Reshaping a nanobody against bacterial glutaredoxin

The starting design was a nanobody (VHH) with no settled way of sitting on its target, a bacterial glutaredoxin: the modelling could not place it with any confidence. Every structure and binding verdict here came from computed predictions of the interface, with no experiment behind it.

Target sequence: MTDKVIIYTSPGCPDCAAVKNWLKKNNIQYTEIDITANSNADEAYKKFGVRIAPITVIDDKFFYGTFKDQKPNLEKIFKKS

Starting nanobody: QVQLQESGGGLVQAGGSLRLSCAASGSLEGGYFMGWYRQAPGKQREFVAISLPGGTEYAGSVKGRFTISRDNAKNTVYLQMNSLEPEDTAVYYCNVRLVRREYWGQGTQVTVSA

Folding the sequences together gives this model.
């Protein structure tokens, strides 16, 4: 199964938890990547220009910043008809 | 579909300044990179400056002289070029990069006379 949603997170990140809780509440499956593990922060920087979680990747788009920053985009993608 | 329109090029004496602008039109959702590249006659296109979601980067040859800035509300990137030198003479191209797509402007000529 190919996941459409990937979230980069870090341990103890309140905004990461908020994004994950929003996705779970809305029954959206996602793959979680710990940005602090392996070379994931370097790869995220190369791909998105951002090293700081949360980063939410949906198909060919990515969103970053706090949950407050990301929520309008998540709602636009998943809550519209 | 994204369209890019550069402006601000021209002829300037060495030591002078120019400010380039690039406006992106179309739907730009989520994160994206905006930047500037240049190509002098007979040379390969080279990186000048880029505005990333997490910061800015410059080619070594322009650092301290050029400043990239960005107005996300207008999807516009600017390149302030100070202390211009004849070797800065080139066609300057605006670039926008998304996850799977890359867009280029038509280019704007910058000519720096000795």
């Amino acid at each position: 199964m190919t996941d459409k949603v990937i979230i980069y997170t870090s341990p103890g990140c309140p905004d990461c938890a908020a994004v994950k809780n929003w996705l779970k509440k809305n029954n959206i499956q996602y793959t979680e990547i710990d940005i602090t593990a392996n070379s994931n922060a370097d790869e995220a920087y190369k791909k998105f220009g951002v090293r700081i979680a949360p980063i939410t990747v949906i198909d060919d788009k990515f969103f970053y910043g706090t949950f407050k920053d990301q929520k309008p985009n998540l709602e636009k993608i998943f809550k519209k008809s | 579909q994204v369209q890019l329109q550069e402006s601000g090029g021209g002829l300037v004496q060495a030591g002078g300044s120019l400010r380039l602008s690039c406006a992106a039109s179309g739907s730009l959702e989520g994160g994206y990179f905006m930047g500037w590249y240049r190509q002098a006659p007979g040379k390969q296109r080279e990186f000048v400056a880029i505005s990333l979601p997490g910061g800015t980067e410059y080619a070594g040859s322009v650092k301290g002289r050029f400043t990239i800035s960005r107005d996300n509300a207008k999807n516009t990137v600017y390149l302030q070029m100070n202390s211009l030198e004849p070797e800065d003479t080139a066609v300057y191209y605006c670039n926008v990069r998304l996850v799977r797509r890359e867009y280029w402007g038509q280019g704007t000529q910058v000519t720096v006379s000795a």

Positions are numbered straight along each chain, without an antibody numbering scheme. Each candidate was made by replacing binder residues in the baseline, meaning the best design up to that point.

Given P to V at position 53, in CDR2, the first candidate was expected to fall short of the starting design in binding. Valine would have freed the backbone from proline's ring, but neither version had a reliable pose, so there were no contacts to explain the loss.

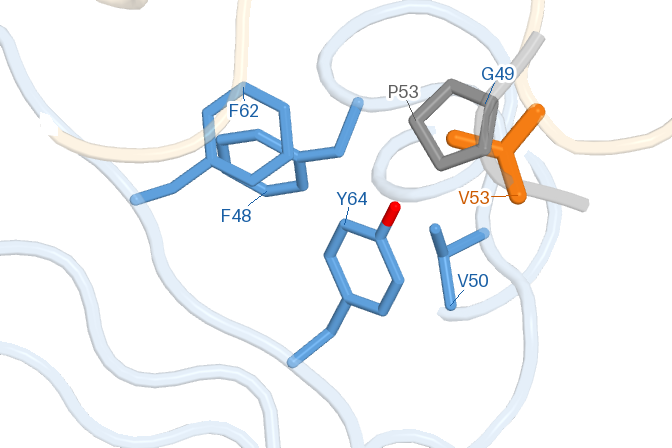
P to V at binder position 53, with the old side chain gray, the new one orange, and target residues F48, G49, V50, F62 and Y64 blue. The close-ups each come from a single predicted structure, whose polar contacts are dashed; only those that persist from model to model count as bonds in the text.

Here G to I at position 31 in CDR1, paired with V to G at position 99 in CDR3, lowered predicted binding. One loop gained bulk and the other lost it. The binder still could not be placed, and neither replacement could be singled out.

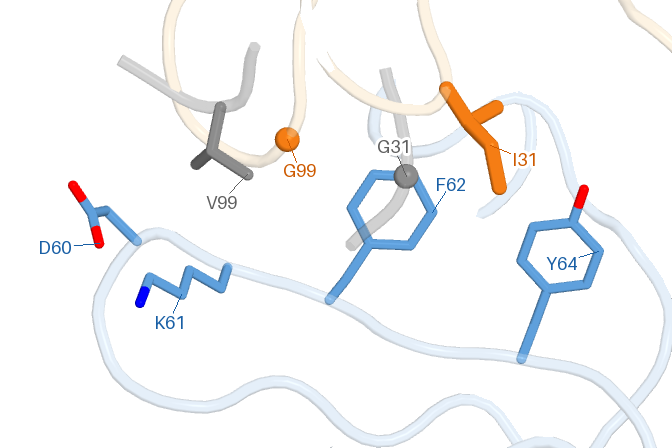
G to I at position 31 and V to G at position 99, near target D60, K61, F62 and Y64.

Next came F to S at position 33 in CDR1 and G to Q at position 54 in CDR2, which together strengthened modelled binding. A credible pose appeared. Binder Q54 formed a backbone-to-backbone hydrogen bond with target G49, rested against target V50 and hydrogen bonded to the backbone of target R51, while binder S33 made no consistent contact. Glutamine's amide suits a loop with exposed backbone, though removing the bulky phenylalanine may also have mattered. Both replacements entered the baseline.

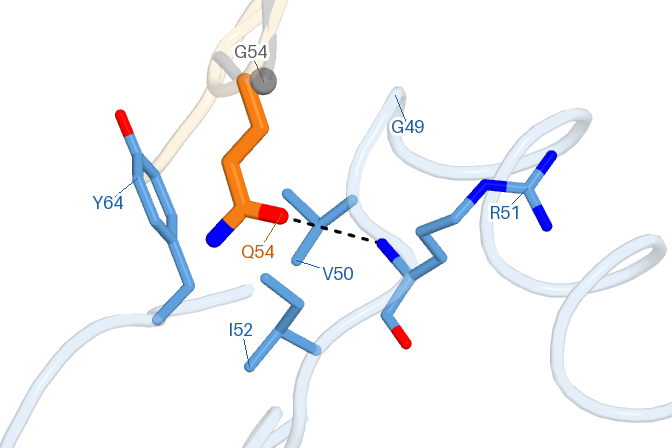
G to Q at position 54, beside target G49, V50, R51, I52 and Y64.

Honestly, the candidate with G to R at position 30 and S to R at position 33 looked like a big step backward in the predictions. Binder G30 had only grazed target F62 and F63, and binder S33 had no regular partner, yet with arginine at both CDR1 positions the pose became uncertain. Two long, charged side chains were probably hard to fit near that aromatic surface.

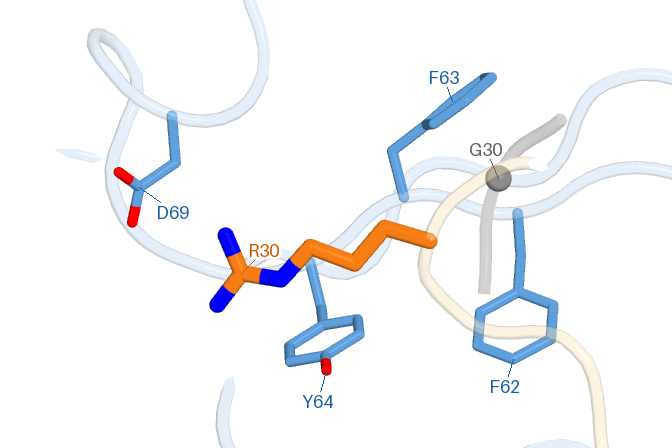
G to R at position 30, with target F62, F63, Y64 and D69.

When V to L at position 99 was introduced into the baseline, predicted binding improved greatly. The valine had lain against target F48, D60, K61 and F62, and leucine kept all of these except F62. The gain therefore did not come from extra partners. Leucine's longer reach perhaps gave a better fit between the ring of target F48 and the carbon chain of target K61. This replacement was carried forward.

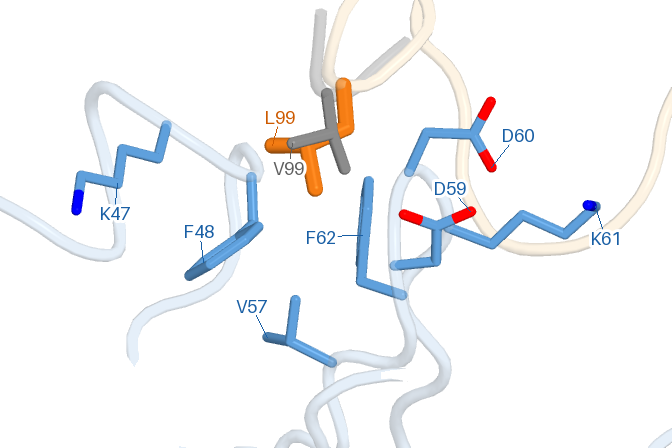
V to L at position 99, among target F48, D60, K61, F62 and their neighbours.

With E to D at position 29 in CDR1 and P to I at position 53, the next candidate was expected to bind far less well than the baseline. The shorter acid kept the salt bridges to target K61 and K76. Isoleucine held on to target V50, F62 and Y64 but gave up proline's contacts with target F48 and G49. Binder L52 also left target G49, and binder E57 lost its hydrogen bond to target Y45, suggesting that one side of CDR2 had loosened.

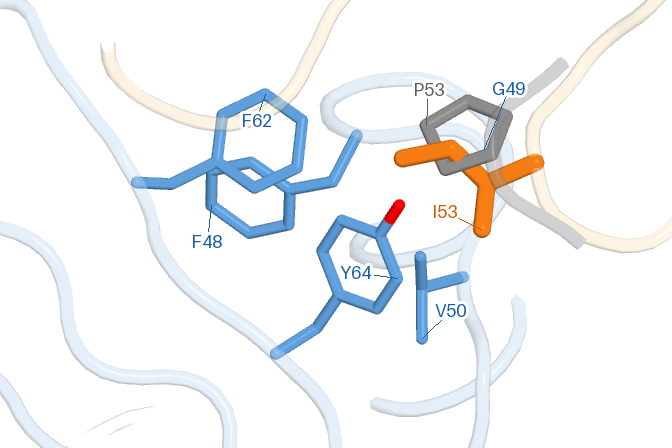
P to I at position 53, facing target F48, G49, V50, F62 and Y64.

Here Q to G at position 54, L to V at position 99 and R to L at position 100 sharply lowered computed binding. Glycine preserved the backbone hydrogen bond with target G49 but had no side chain to lay against target V50 and Y64, as the glutamine had in this baseline. In CDR3, valine regained target F62, and leucine touched target D60 as the arginine had. Undoing two previously adopted replacements plausibly explained much of the drop.

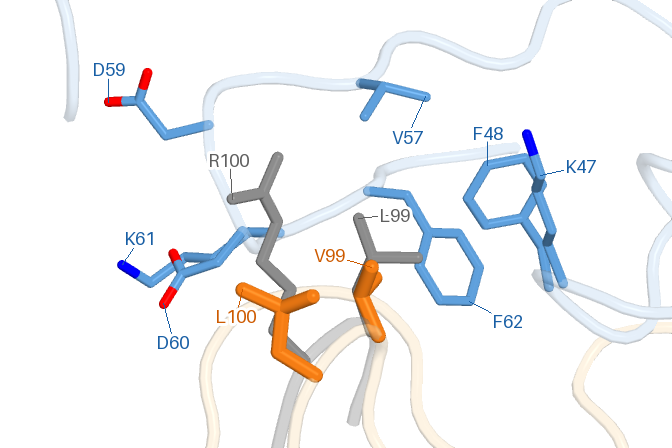
L to V at position 99 and R to L at position 100, near target F48, D60, K61 and F62.

P to I at position 53, this time alone, weakened predicted binding. Contact with target F48 and G49 again disappeared, as did the hydrogen bond from binder E57 to target Y45, and a new contact between binder Q54 and target I52 did not make up for it. The loss was smaller than when binder D29 came along, so the shorter acid seemed to have carried its own cost in that setting.

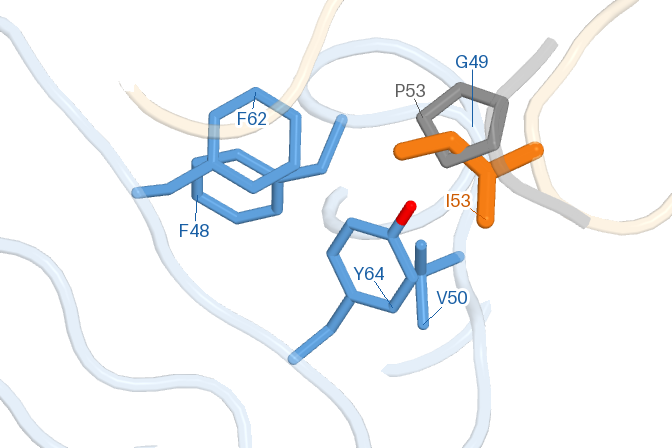
P to I at position 53, with target F48, G49, V50, F62 and Y64 around it.

The candidate with G to Y at position 31, L to R at position 99 and R to L at position 101 looked, frankly, like a major setback in the modelling. In the baseline, binder G31 shared a backbone hydrogen bond with target F62, binder L99 sat against target F48, D60 and K61, and binder R101 in CDR3 had no lasting contact. Afterwards no dependable pose remained. A ring crowding the backbone pairing or a charge in leucine's place could each have been responsible.

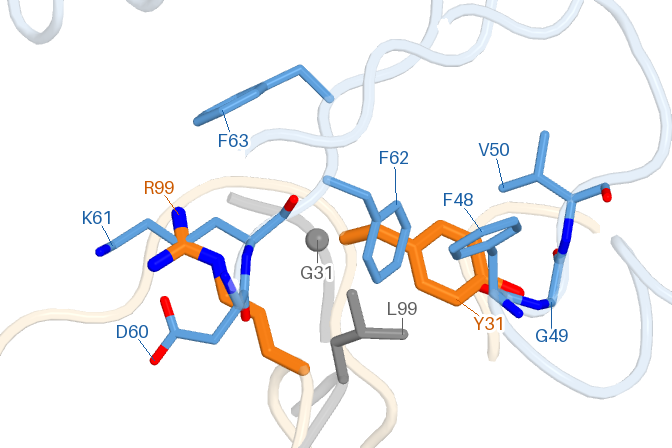
G to Y at position 31 and L to R at position 99, laid onto the earlier design's pose near target F48, D60, K61 and F62.

When S to L at position 33, L to V at position 99 and R to L at position 100 went into the baseline, modelled binding was weakened. The contacts did not explain this. Binder L33 reached target F48 and F62, binder V99 added target V57 and F62, and the backbones of binder V99 and L100 both hydrogen bonded to target D60. Binder R97 and L98 also picked up target K46 and D60, respectively. More contacts did not mean a better predicted interface.

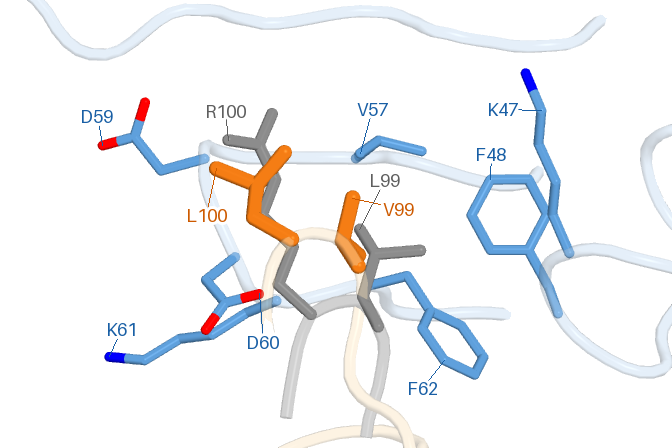
L to V at position 99 and R to L at position 100, beside target F48, V57, D60, K61 and F62.

Given only S to N at position 33, the candidate was expected to fall far short of the baseline. Serine had made no steady contact, and asparagine merely brushed target F48, while binder P53 lost its packing against that same residue. The amide may have disturbed its neighbour without finding a hydrogen bond in return.

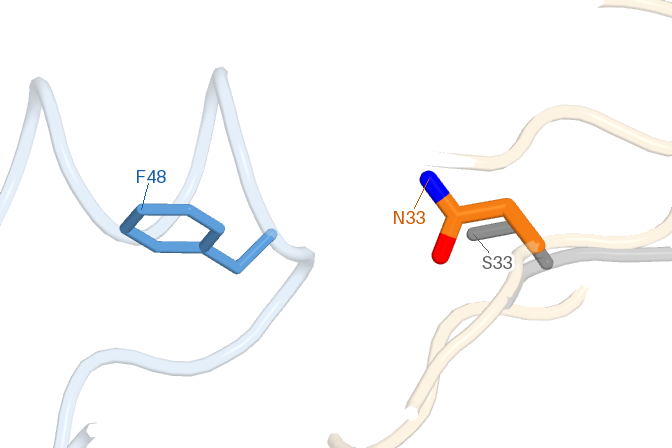
S to N at position 33, next to target F48.

Here E to D at position 29, S to N at position 33 and P to I at position 53 together raised predicted binding, although each had appeared in losing candidates. Binder N33 now hydrogen bonded to the backbone of target F48, which binder I53, unlike the proline, did not touch. Binder Q54 gained target I52, and binder L99 gained target K47. Binder D29 still leaned on target K61 but kept a salt bridge only to target K76, and the bond from binder E57 to target Y45 was lost.

Asparagine was the only difference from the earlier candidate pairing D29 with I53 in the binder, so its effect depended on its surroundings. A reasonable guess is that removing proline opened room by target F48 and asparagine made use of it. All three replacements joined the baseline.

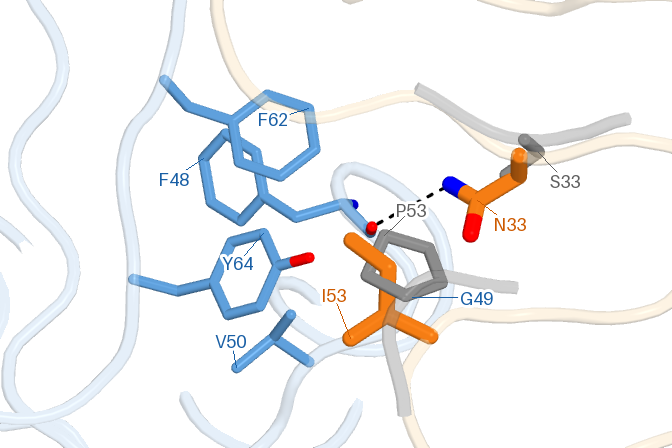
P to I at position 53 and S to N at position 33, with target F48, G49, V50, F62 and Y64.

G to R at position 31, T to N at position 56 and R to Y at position 100, made together, severely weakened computed binding. Binder G31 had been paired with the backbone of target F62, binder T56 in CDR2 had skimmed target Y45, and binder R100 had rested on target D60. The candidate could no longer be placed reliably. Losing the glycine was a likely cause, though it was not isolated.

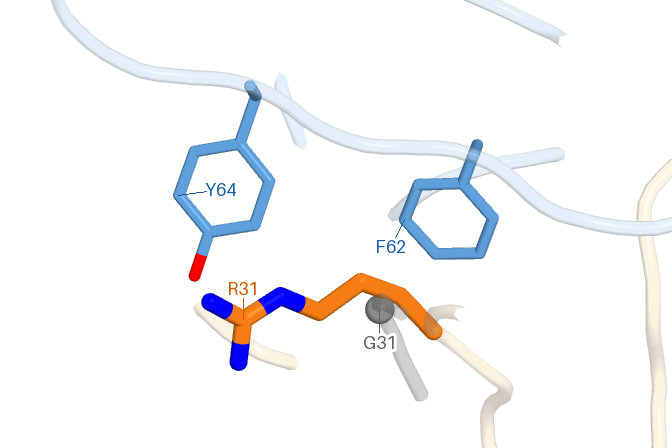
G to R at position 31, near target F62 and Y64.

Honestly, R to S at position 100 looked like a wash in the predictions. Arginine had packed against target D60, whereas serine hardly reached it. Despite the opposite charges, that arginine contact apparently contributed little. The baseline stayed as it was.

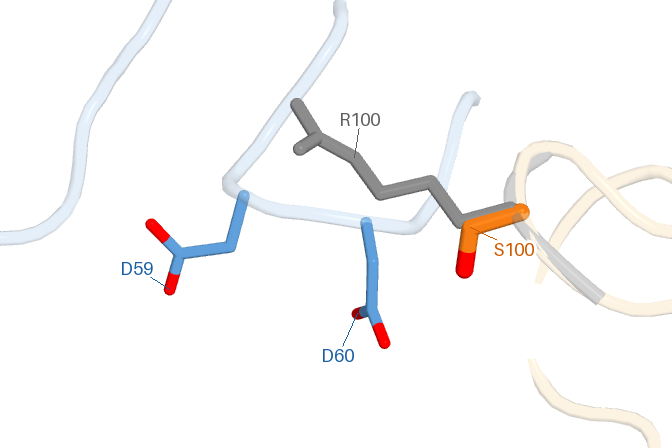
R to S at position 100, beside target D59 and D60.

When R to N at position 100 was introduced instead, predicted binding was essentially unchanged. Asparagine made only glancing contact with target D59 and D60, again suggesting that a smaller polar residue could stand in for arginine. It was not adopted.

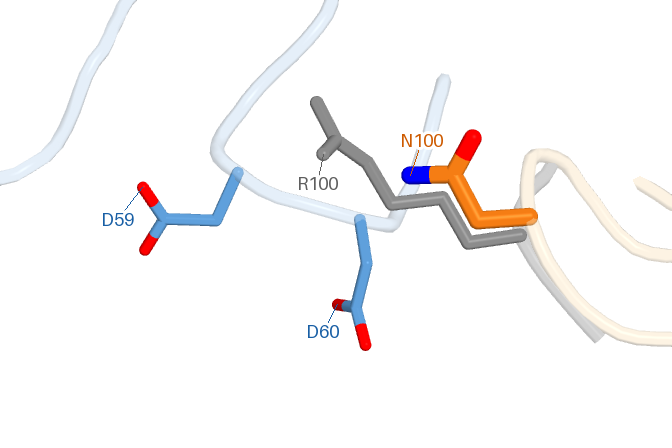
R to N at position 100, beside target D59 and D60.

Given D to E at position 29 and G to L at position 31, the candidate was expected to trail the baseline badly. With no trustworthy pose, neither the salt bridge to target K76 nor the backbone bond to target F62 could be counted on. Glutamate had been compatible with a clear pose earlier, which pointed toward the leucine without proving it.

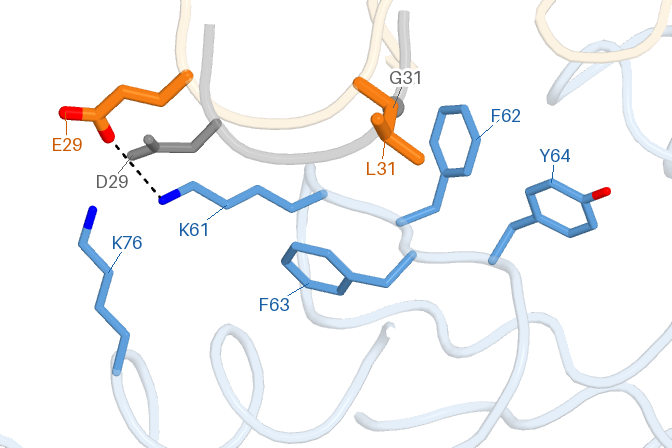
G to L at position 31 and D to E at position 29, with target K61, F62, F63, Y64 and K76.

The best design overall was the candidate that brought binder D29, N33 and I53 together, on top of the inherited Q54 and L99. It was predicted to bind far better than the start, with moderate confidence in its modelled interface.

Final sequence: QVQLQESGGGLVQAGGSLRLSCAASGSLDGGYNMGWYRQAPGKQREFVAISLIQGTEYAGSVKGRFTISRDNAKNTVYLQMNSLEPEDTAVYYCNVRLLRREYWGQGTQVTVSA

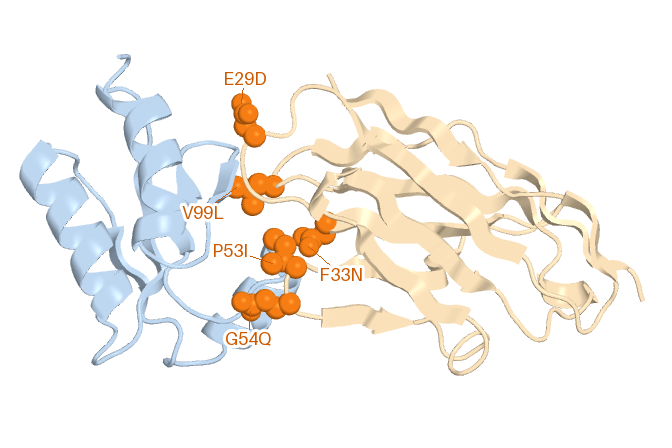
The whole final complex, with the target pale blue, the binder pale orange and the side chains that differ from the start as orange spheres.

What the predictions favored against this glutaredoxin was nonpolar packing around target F48, V50, F62 and Y64, supported by hydrogen bonds to exposed target backbone. Leucine at binder position 99, against target K47, F48, D60 and K61, had the clearest individual support. In CDR2, binder L52 covered target Y45 and G49, while the long, polar Q54 ran along the target loop from G49 to I52. A nonpolar isoleucine at binder position 53, a small amide at 33 and a short acid at 29, facing the target's lysines, were favored as a set, and the partial sets that were tried all fared worse. Binder position 100 tolerated smaller polar side chains.

The predictions argued against shortening binder L99 to valine, placing arginines at binder positions 30 and 33 together, and trusting a design just because it touched more of the target. They also favored keeping glycine at binder position 31, where the backbone met target F62. Every candidate with a larger residue there did worse and lacked a reliable pose, although each carried other replacements too.